Side-chain chemistry at a minibinder interface with quinol monooxygenase YgiN

A site that mixes hydrophobic side chains, charged groups and exposed backbone poses a problem of chemical matching: a binder has to cover the nonpolar surface while compensating the polar groups that it separates from water. The site considered here, on the quinol monooxygenase YgiN from Microbacterium, spreads these features across helices, strands and a connecting loop.

The target sequence is: MIRTILTFDVPLDRIDSILDAYEREDILQRSMDEAGGVAADISVATDGSGRVLVTALWPDEAAYQRWVDNPFRAESNGRLGELMNGVVGVGQTFRVMSGAEG

The starting design, a minibinder of 85 residues, is: PSPEERARAKEKALVEIAELNKRSNEKMKEARENGITEETLRKALEYAERAVALAKEYDARDFFGGFLDGYLIEYRRLLEELESQ

Predicted complex (target, then binder):
């Protein structure tokens, strides 16, 4: 299983608008439906820094690559451009080695 | 080249990509403030195309979460829209 993360930093007064845009575009759910992802969420750091975390879980790298290759991913990100003021994130990919459920 | 040399080259490329993106965004901000024109949009697009090309060369497109590609697509859409008027 593969976990992907994306972090980006935005002014606190833009957080709600960015979260609303993710919801309006349905970005998280479409990545799961169209690429066969397992779970995804978007979170905001609790320290007031304005850091946003988008994370997703994929059965394998091929599933994540299907999302990467989906035109909607880039198109929806482009539409966020004015809200993001050209900010880009930092992306990382991890292999899940173990886990637990609560 | 060694794995260490490749990692250093990619790190330098990431810095350059970030600088190209910054320049693209500065031009796009200028365009939005003064009214989007073909000239200002093409300047923003030139930097965005360079950023994506370099990211592709170094397999770094996903490092920036798809936003480099997204901004490129959006700038091309705006240019096409302007040219159709």
């Amino acid at each position: 299983m593969i976990r992907t993360i994306l972090t980006f930093d935005v002014p606190l007064d833009r957080i709600d608008s960015i979260l609303d845009a993710y919801e309006r575009e349905d970005i998280l759910q479409r990545s799961m439906d169209e690429a066969g992802g397992v779970a995804a969420d978007i979170s905001v750091a609790t320290d007031g820094s304005g850091r946003v975390l988008v994370t997703a879980l994929w059965p394998d790298e091929a599933a994540y690559q299907r999302w990467v290759d989906n035109p909607f991913r880039a198109e929806s990100n482009g539409r966020l451009g004015e809200l993001m003021n050209g900010v880009v994130g930092v992306g990382q990919t991890f292999r899940v080695m173990s886990g637990a459920e609560g | 080249p060694s794995p260490e040399e490749r990692a250093r080259a990619k790190e330098k490329a990431l810095v350059e990509i970030a600088e190209l993106n910054k320049r693209s965004n500065e031009k796009m901000k200028e365009a939005r403030e003064n009214g989007i024109t073909e000239e200002t949009l093409r300047k923003a697009l030139e930097y965005a195309e360079r950023a994506v090309a370099l990211a592709k060369e170094y397999d770094a497109r996903d490092f920036f979460g798809g936003f480099l590609d997204g901004y490129l697509i959006e700038y091309r859409r705006l240019l096409e829209e302007l040219e159709s008027q």

All structures and binding effects described here are predicted by computation, and none has been measured. Each variant is made from the best design so far, called the template, and is compared with it. Mutations always refer to the binder.

The first variant, R32→K, replaces an arginine in helix 1 that rests against target E82. Introduced into this binder, the mutation is a predicted setback for binding. The lysine forms a salt bridge with E82, and binder Y71 gains a hydrogen bond to the backbone of target G86. However, binder D62 loses its salt bridge to target R73 and binder E74 leaves target G78, losses that may outweigh the gains.

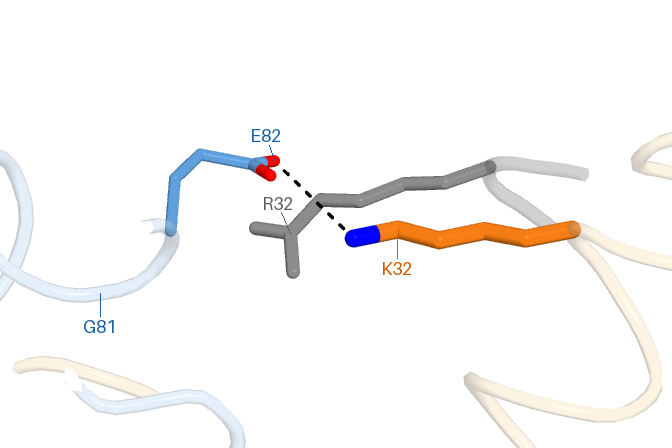
R32→K beside target G81 and E82, with the old side chain in gray, the new one in orange and target residues in blue. The close-ups each come from a single predicted structure, whose polar contacts are dashed; the text follows the consensus of the predictions, so the two can differ.

F67→L changes a ring in helix 3 that lies against target N77, M84 and V88. After this mutation, the predicted affinity is lower. Leucine reaches the same residues, but its smaller side chain probably fills the space less well. Contacts also shift elsewhere: binder R61 pairs with target D69, for example, while binder D62 and G65 lose their links to target R73 and N77, respectively.

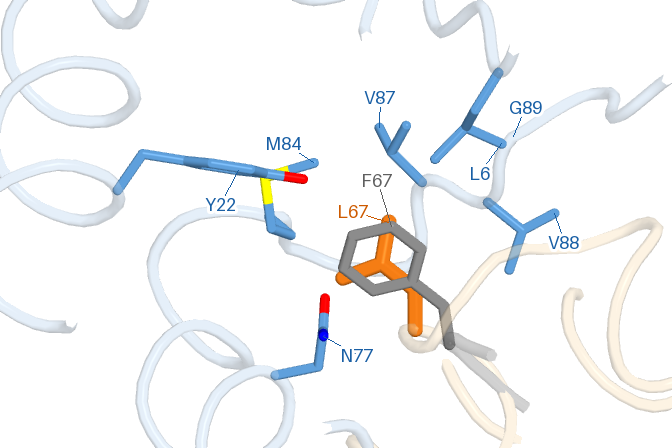
F67→L among target L6, Y22, N77, M84 and V88.

The binder is next altered by G65→K/G70→N. The backbone of G65, in the loop before helix 3, hydrogen-bonds to target R73 and N77, while G70, within the helix, grazes target A74, N77 and G78. The modelled grip is greatly loosened, and no reliable bound arrangement emerges. Either new side chain could crowd the target, but this variant cannot separate their effects.

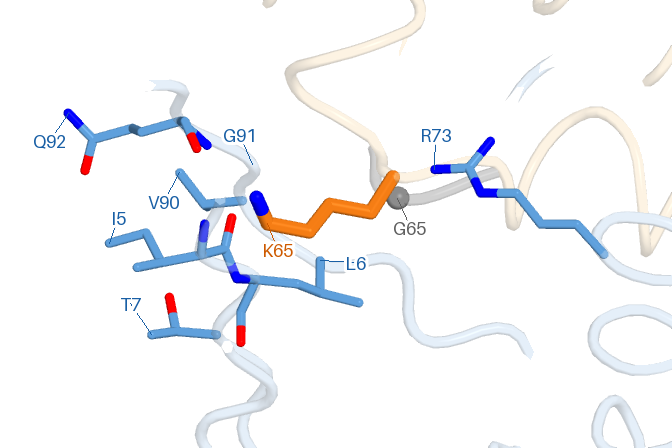
G65→K laid onto the template's pose, near target L6, R73, V90 and G91.

Y71→V replaces a helix 3 tyrosine that covers target G81, G86 and V87 and hydrogen-bonds to the backbone of V87. The mutation is a large setback for predicted binding, leaving the binder's position uncertain. Valine has neither the reach of the ring nor its hydroxyl, and is less suited to a helix, all of which may contribute.

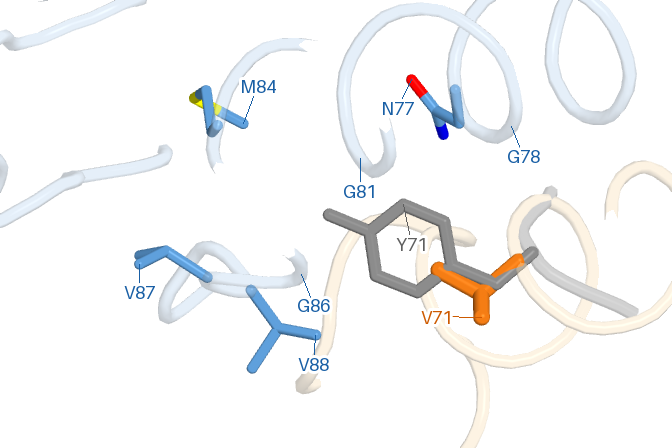
Y71→V with target G81, M84, G86, V87 and V88.

N25→L concerns a helix 1 asparagine that sits against target G86. With leucine in its place, the computed affinity is lower. The contact with G86 persists, but neighbouring binder N21 loses its hydrogen bond to that residue's backbone. This exposed stretch of main chain seems better matched by an amide than by a hydrocarbon.

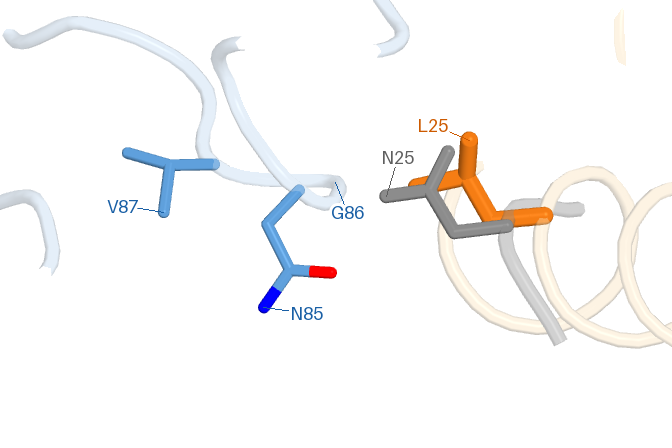
N25→L beside target N85, G86 and V87.

D62→S/F67→T alters both the loop aspartate, which touches target V68 and pairs with R73, and the ring lying against target N77, M84 and V88. The predicted grip is thereby loosened, and the complex cannot be modelled with confidence. Loss of the charge, of hydrophobic bulk or of both could be responsible.

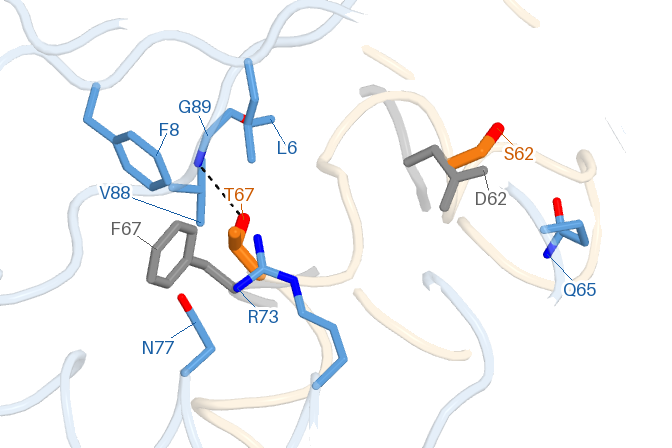
D62→S/F67→T with target L6, F8, R73, N77 and V88.

K22→E reverses the charge at a helix 1 position that has no persistent contact with the target. In this binder, the mutation is a predicted improvement, and the variant becomes the template. The glutamate makes no lasting contact either, while the salt bridge from binder D62 to target R73 and the hydrogen bond from binder G65 to target N77 disappear. The contacts do not explain the gain.

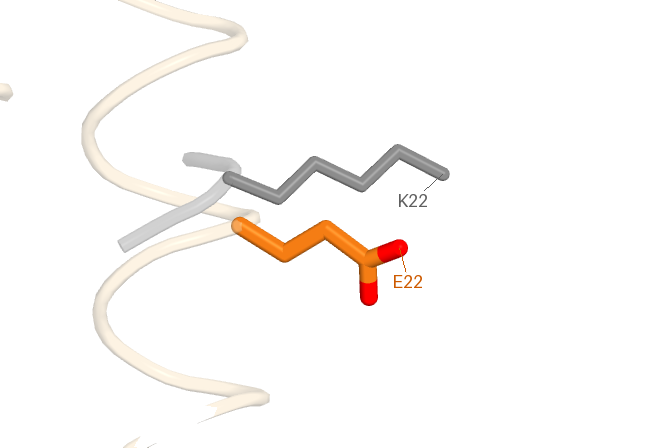
K22→E, with no target residue near enough to be drawn.

R32→H/G65→Y replaces the arginine against target E82 and the glycine whose backbone bonds to target R73. After these mutations, the predicted affinity is far lower, and no dependable binding mode is found. An aromatic ring may not fit where the loop approaches the target, although the histidine could also contribute.

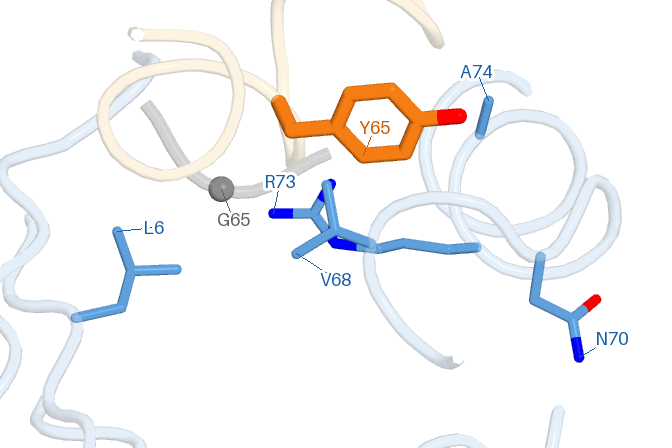
G65→Y superimposed on the template's pose, near target L6, V68, R73 and A74.

The binder is then altered by L72→I, at a helix 3 position with no sustained target contact. Its computed grip is loosened. Isoleucine likewise stays clear of the target, and binder R32 and G65 even gain hydrogen bonds to target N85 and N77, respectively. These contacts do not account for the decline, which might reflect the lower helix propensity of a β-branched residue.

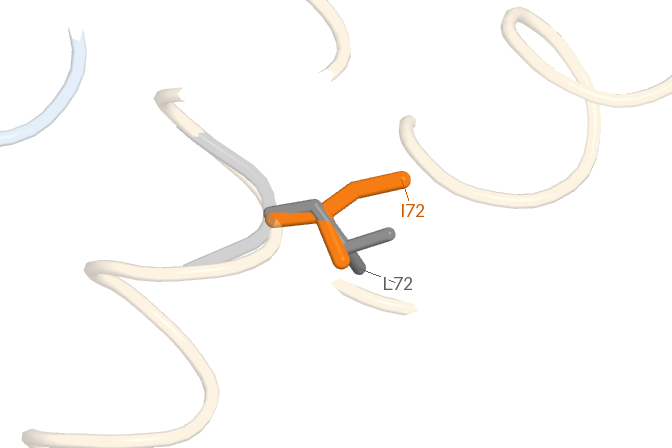
L72→I, with no target residue within drawing distance.

D69→E lengthens an acidic side chain in helix 3 that only brushes target A74. The mutation is an improvement for predicted binding and joins K22→E in the template. The glutamate forms a salt bridge with target R73, probably because the extra methylene brings its carboxylate within reach. Binder R61 also settles against target V68, hydrogen-bonds to its backbone and pairs with the target's own D69.

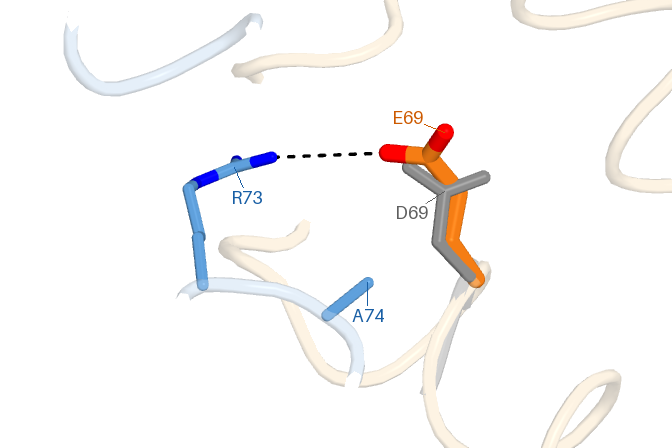
D69→E beside target R73 and A74.

E69→Q/I73→Q places amides at the glutamate paired with target R73 and at a helix 3 isoleucine lying on target A74 and E75. After this change, the expected affinity is far lower. Binder Q69 rests on target A74 without the salt bridge, and binder Q73 hardly reaches the isoleucine's former partners. Binder R61 releases target V68 and D69, although binder G65 gains a bond to target N77 and binder L68 meets target V88. Lost charge pairing and lost nonpolar packing are both plausible causes.

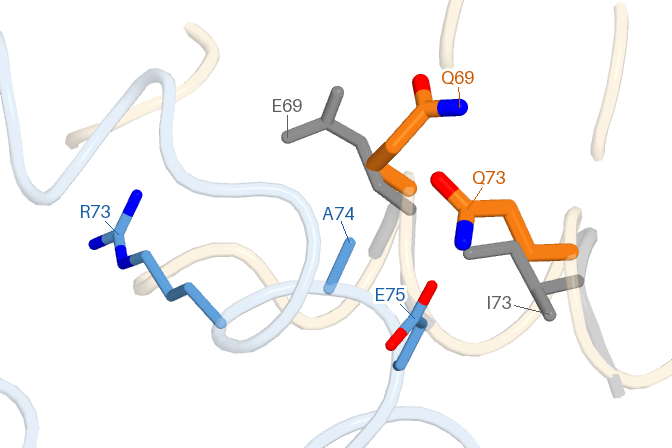
E69→Q/I73→Q with target R73, A74 and E75.

The template is altered by G70→N alone, at the glycine that skims target A74, N77 and G78. Its predicted grip is greatly loosened, with no well-defined complex. The glycine's light contact probably marks a place where binder and target helices pass too closely to admit a side chain. This mutation may therefore have sufficed to impair G65→K/G70→N.

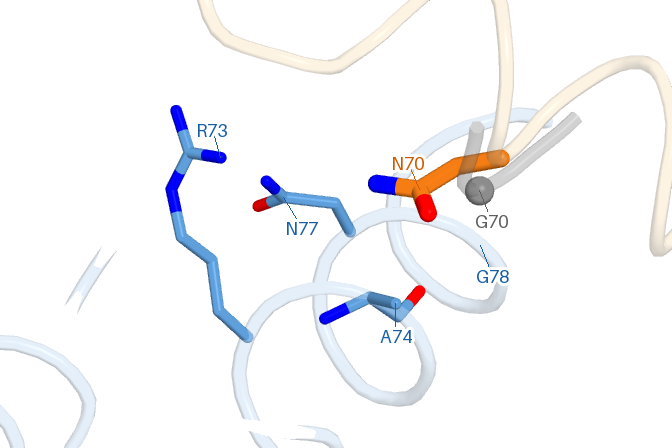
G70→N facing target R73, A74, N77 and G78.

G70→A adds only a methyl group opposite the same target residues. Introduced into the template, it is a large predicted setback, and again the binder cannot be placed reliably. Alanine ordinarily stabilizes a helix relative to glycine, so the result strengthens the inference that space is the constraint.

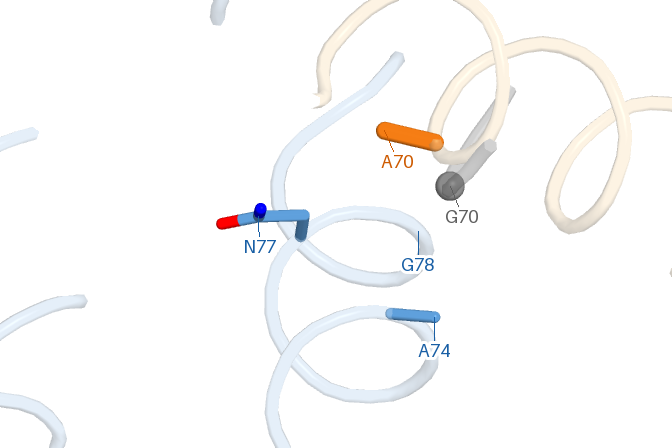
G70→A facing target A74, N77 and G78.

R32→K/F67→Y changes the arginine against target E82 and the phenylalanine that, in this template, contacts target F8, N77, L80, M84 and V88. After these mutations, the predicted affinity is higher, and both are carried forward. Binder K32 forms a salt bridge with target E82. Binder Y67 lies against target L6, N77, M84 and V88, retains a backbone hydrogen bond to N77 and adds a hydrogen bond to target Y22. Elsewhere, binder D62 bonds to target Y64, binder N25 shifts its hydrogen bond from the backbone of target N85 to that of G86, and binder Y71 leaves target M84. Since R32→K alone is unfavourable in the starting design, the new hydroxyl is a plausible source of the gain, but F67→Y is not tested alone.

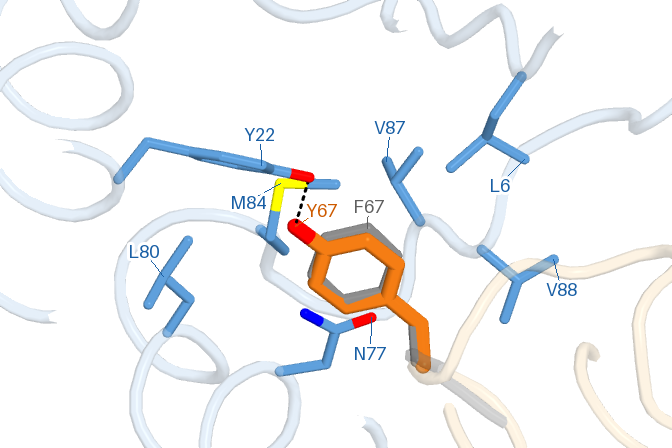
F67→Y among target L6, Y22, N77, L80, M84 and V88.

The new template is altered by E69→R, which reverses the charge paired with target R73. Its modelled grip is greatly loosened, and no trustworthy pose remains. Repulsion between the arginines is a likely reason, consistent with the gain from glutamate here and the decline of the variant carrying glutamine.

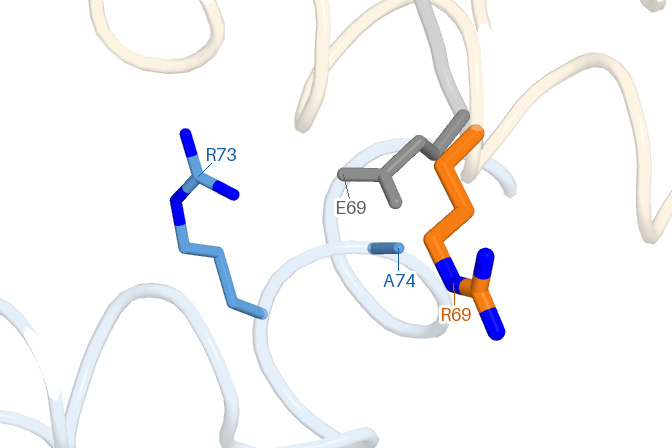
E69→R laid onto the template's pose, beside target R73 and A74.

G66→F/E74→D affects two positions in helix 3: a glycine whose backbone hydrogen-bonds to target N77, and a glutamate resting on target G78. Together the mutations are a large setback for predicted binding, and the interface is left unresolved. The ring may obstruct the backbone's approach, or the shorter acid may lose its packing.

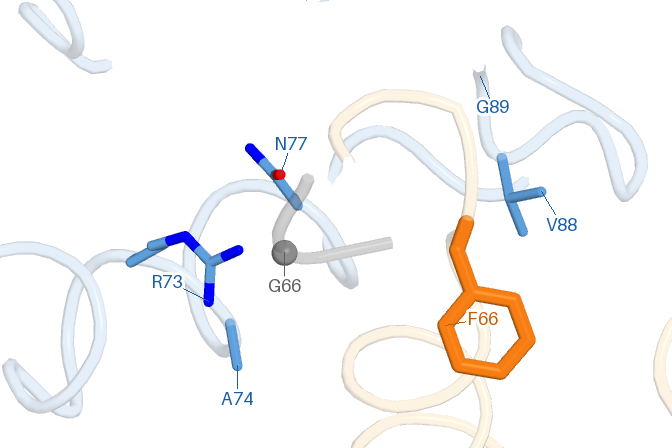
G66→F superimposed on the template's pose, near target R73, A74, N77 and V88.

G66→D/Y71→H changes the same glycine along with the tyrosine, which now spans target G81 and G86 to V88 and bonds to the backbone of G86 and V87. After these mutations, the computed affinity is far lower, with no credible bound geometry. Burying a carboxylate could be costly, as could shortening the aromatic side chain, and neither effect is isolated.

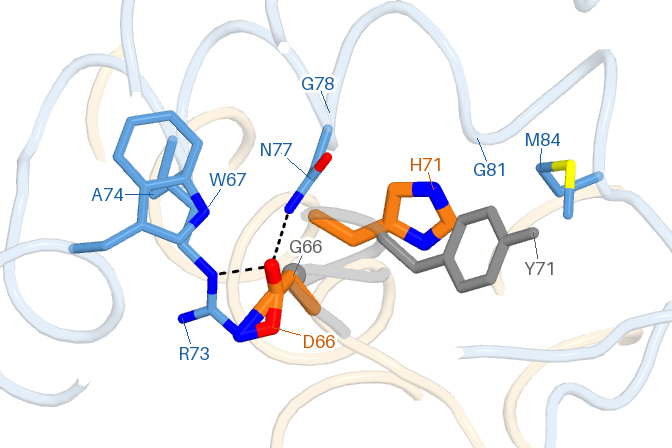
G66→D/Y71→H with target R73, N77, G78, G81 and M84.

The binder is altered by G65→Y alone, at the loop glycine whose backbone bonds to target R73. Its predicted grip is greatly loosened, and its placement becomes uncertain. Tyrosine is thus disruptive without R32→H. Together with the earlier variant carrying lysine here, this suggests that the loop needs either the small size of glycine or the backbone angles it permits.

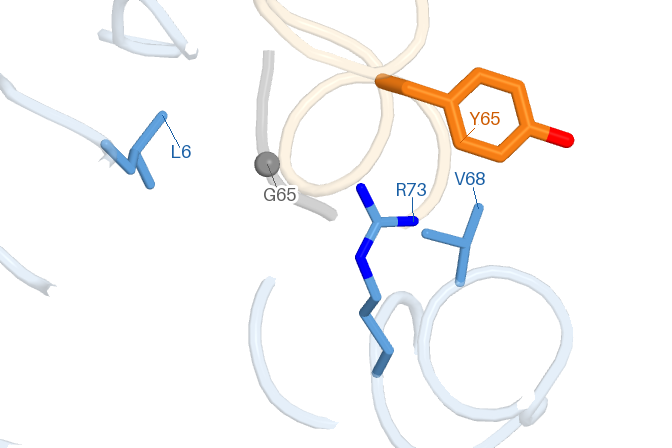
G65→Y laid onto the template's pose, near target L6, V68 and R73.

D62→Q/F64→W enlarges two loop residues: the aspartate, which contacts target V68 and hydrogen-bonds to target Y64, and the phenylalanine, which lies on target V88. Introduced together, they are a large predicted setback, and no convincing complex is obtained. The indole may be too bulky, or glutamine may disturb the loop's polar contacts.

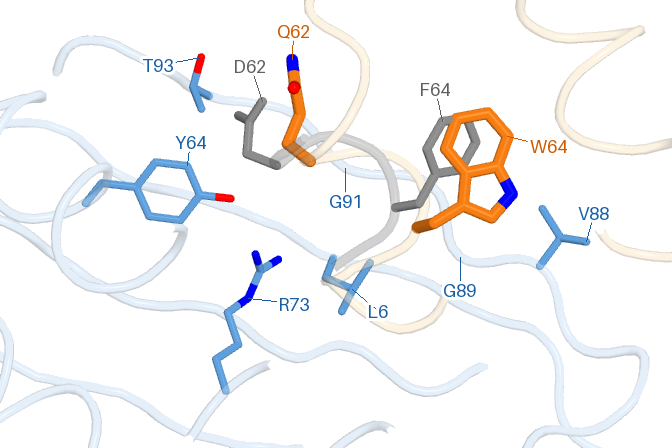
D62→Q/F64→W with target L6, Y64, R73, V88 and G91.

The best design overall carries K22→E/R32→K/F67→Y/D69→E. It is predicted to bind far better than the starting design, and its interface is modelled with confidence.

Its sequence is: PSPEERARAKEKALVEIAELNERSNEKMKEAKENGITEETLRKALEYAERAVALAKEYDARDFFGGYLEGYLIEYRRLLEELESQ

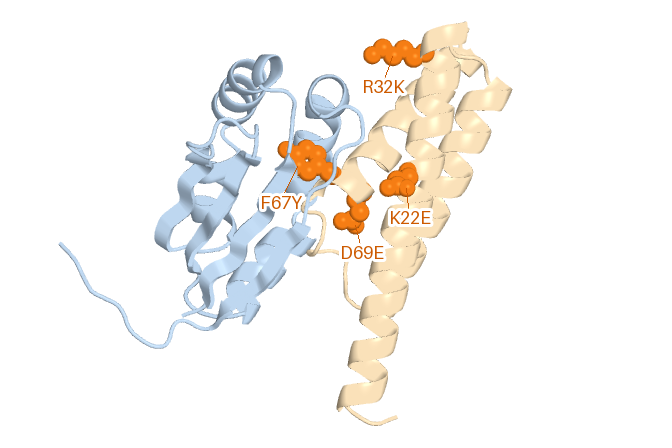
The whole final complex, with the target in pale blue, the binder in pale orange and side chains that differ from the start as orange spheres.

The predictions favour an interface carried by binder helix 3 and the loop before it. Tyrosine suits binder positions 67 and 71, where it combines packing with hydrogen bonding, to target Y22 in the first case and to the backbone of target G86 and V87 in the second. Glutamate is favoured at binder position 69, opposite target R73, with the nonpolar binder I73 alongside. In the binder's loop, R61 pairs with target D69, D62 bonds to target Y64, and F63 and F64 cover target V90 and V88, although these side chains are not varied singly. From helix 1, the amides N21 and N25 meet the backbone of target G86 and K32 pairs with target E82, while binder E22 is favoured without an evident contact.

The predictions also favour glycine where the binder's backbone runs close to the target, clearly at positions 65 and 70 and more tentatively at 66, which is changed only alongside other positions. They argue against adding side chains there, even a methyl at 70, and against smaller replacements for the rings at 67 and 71, leucine at 25, isoleucine at 72 and a positive charge at 69.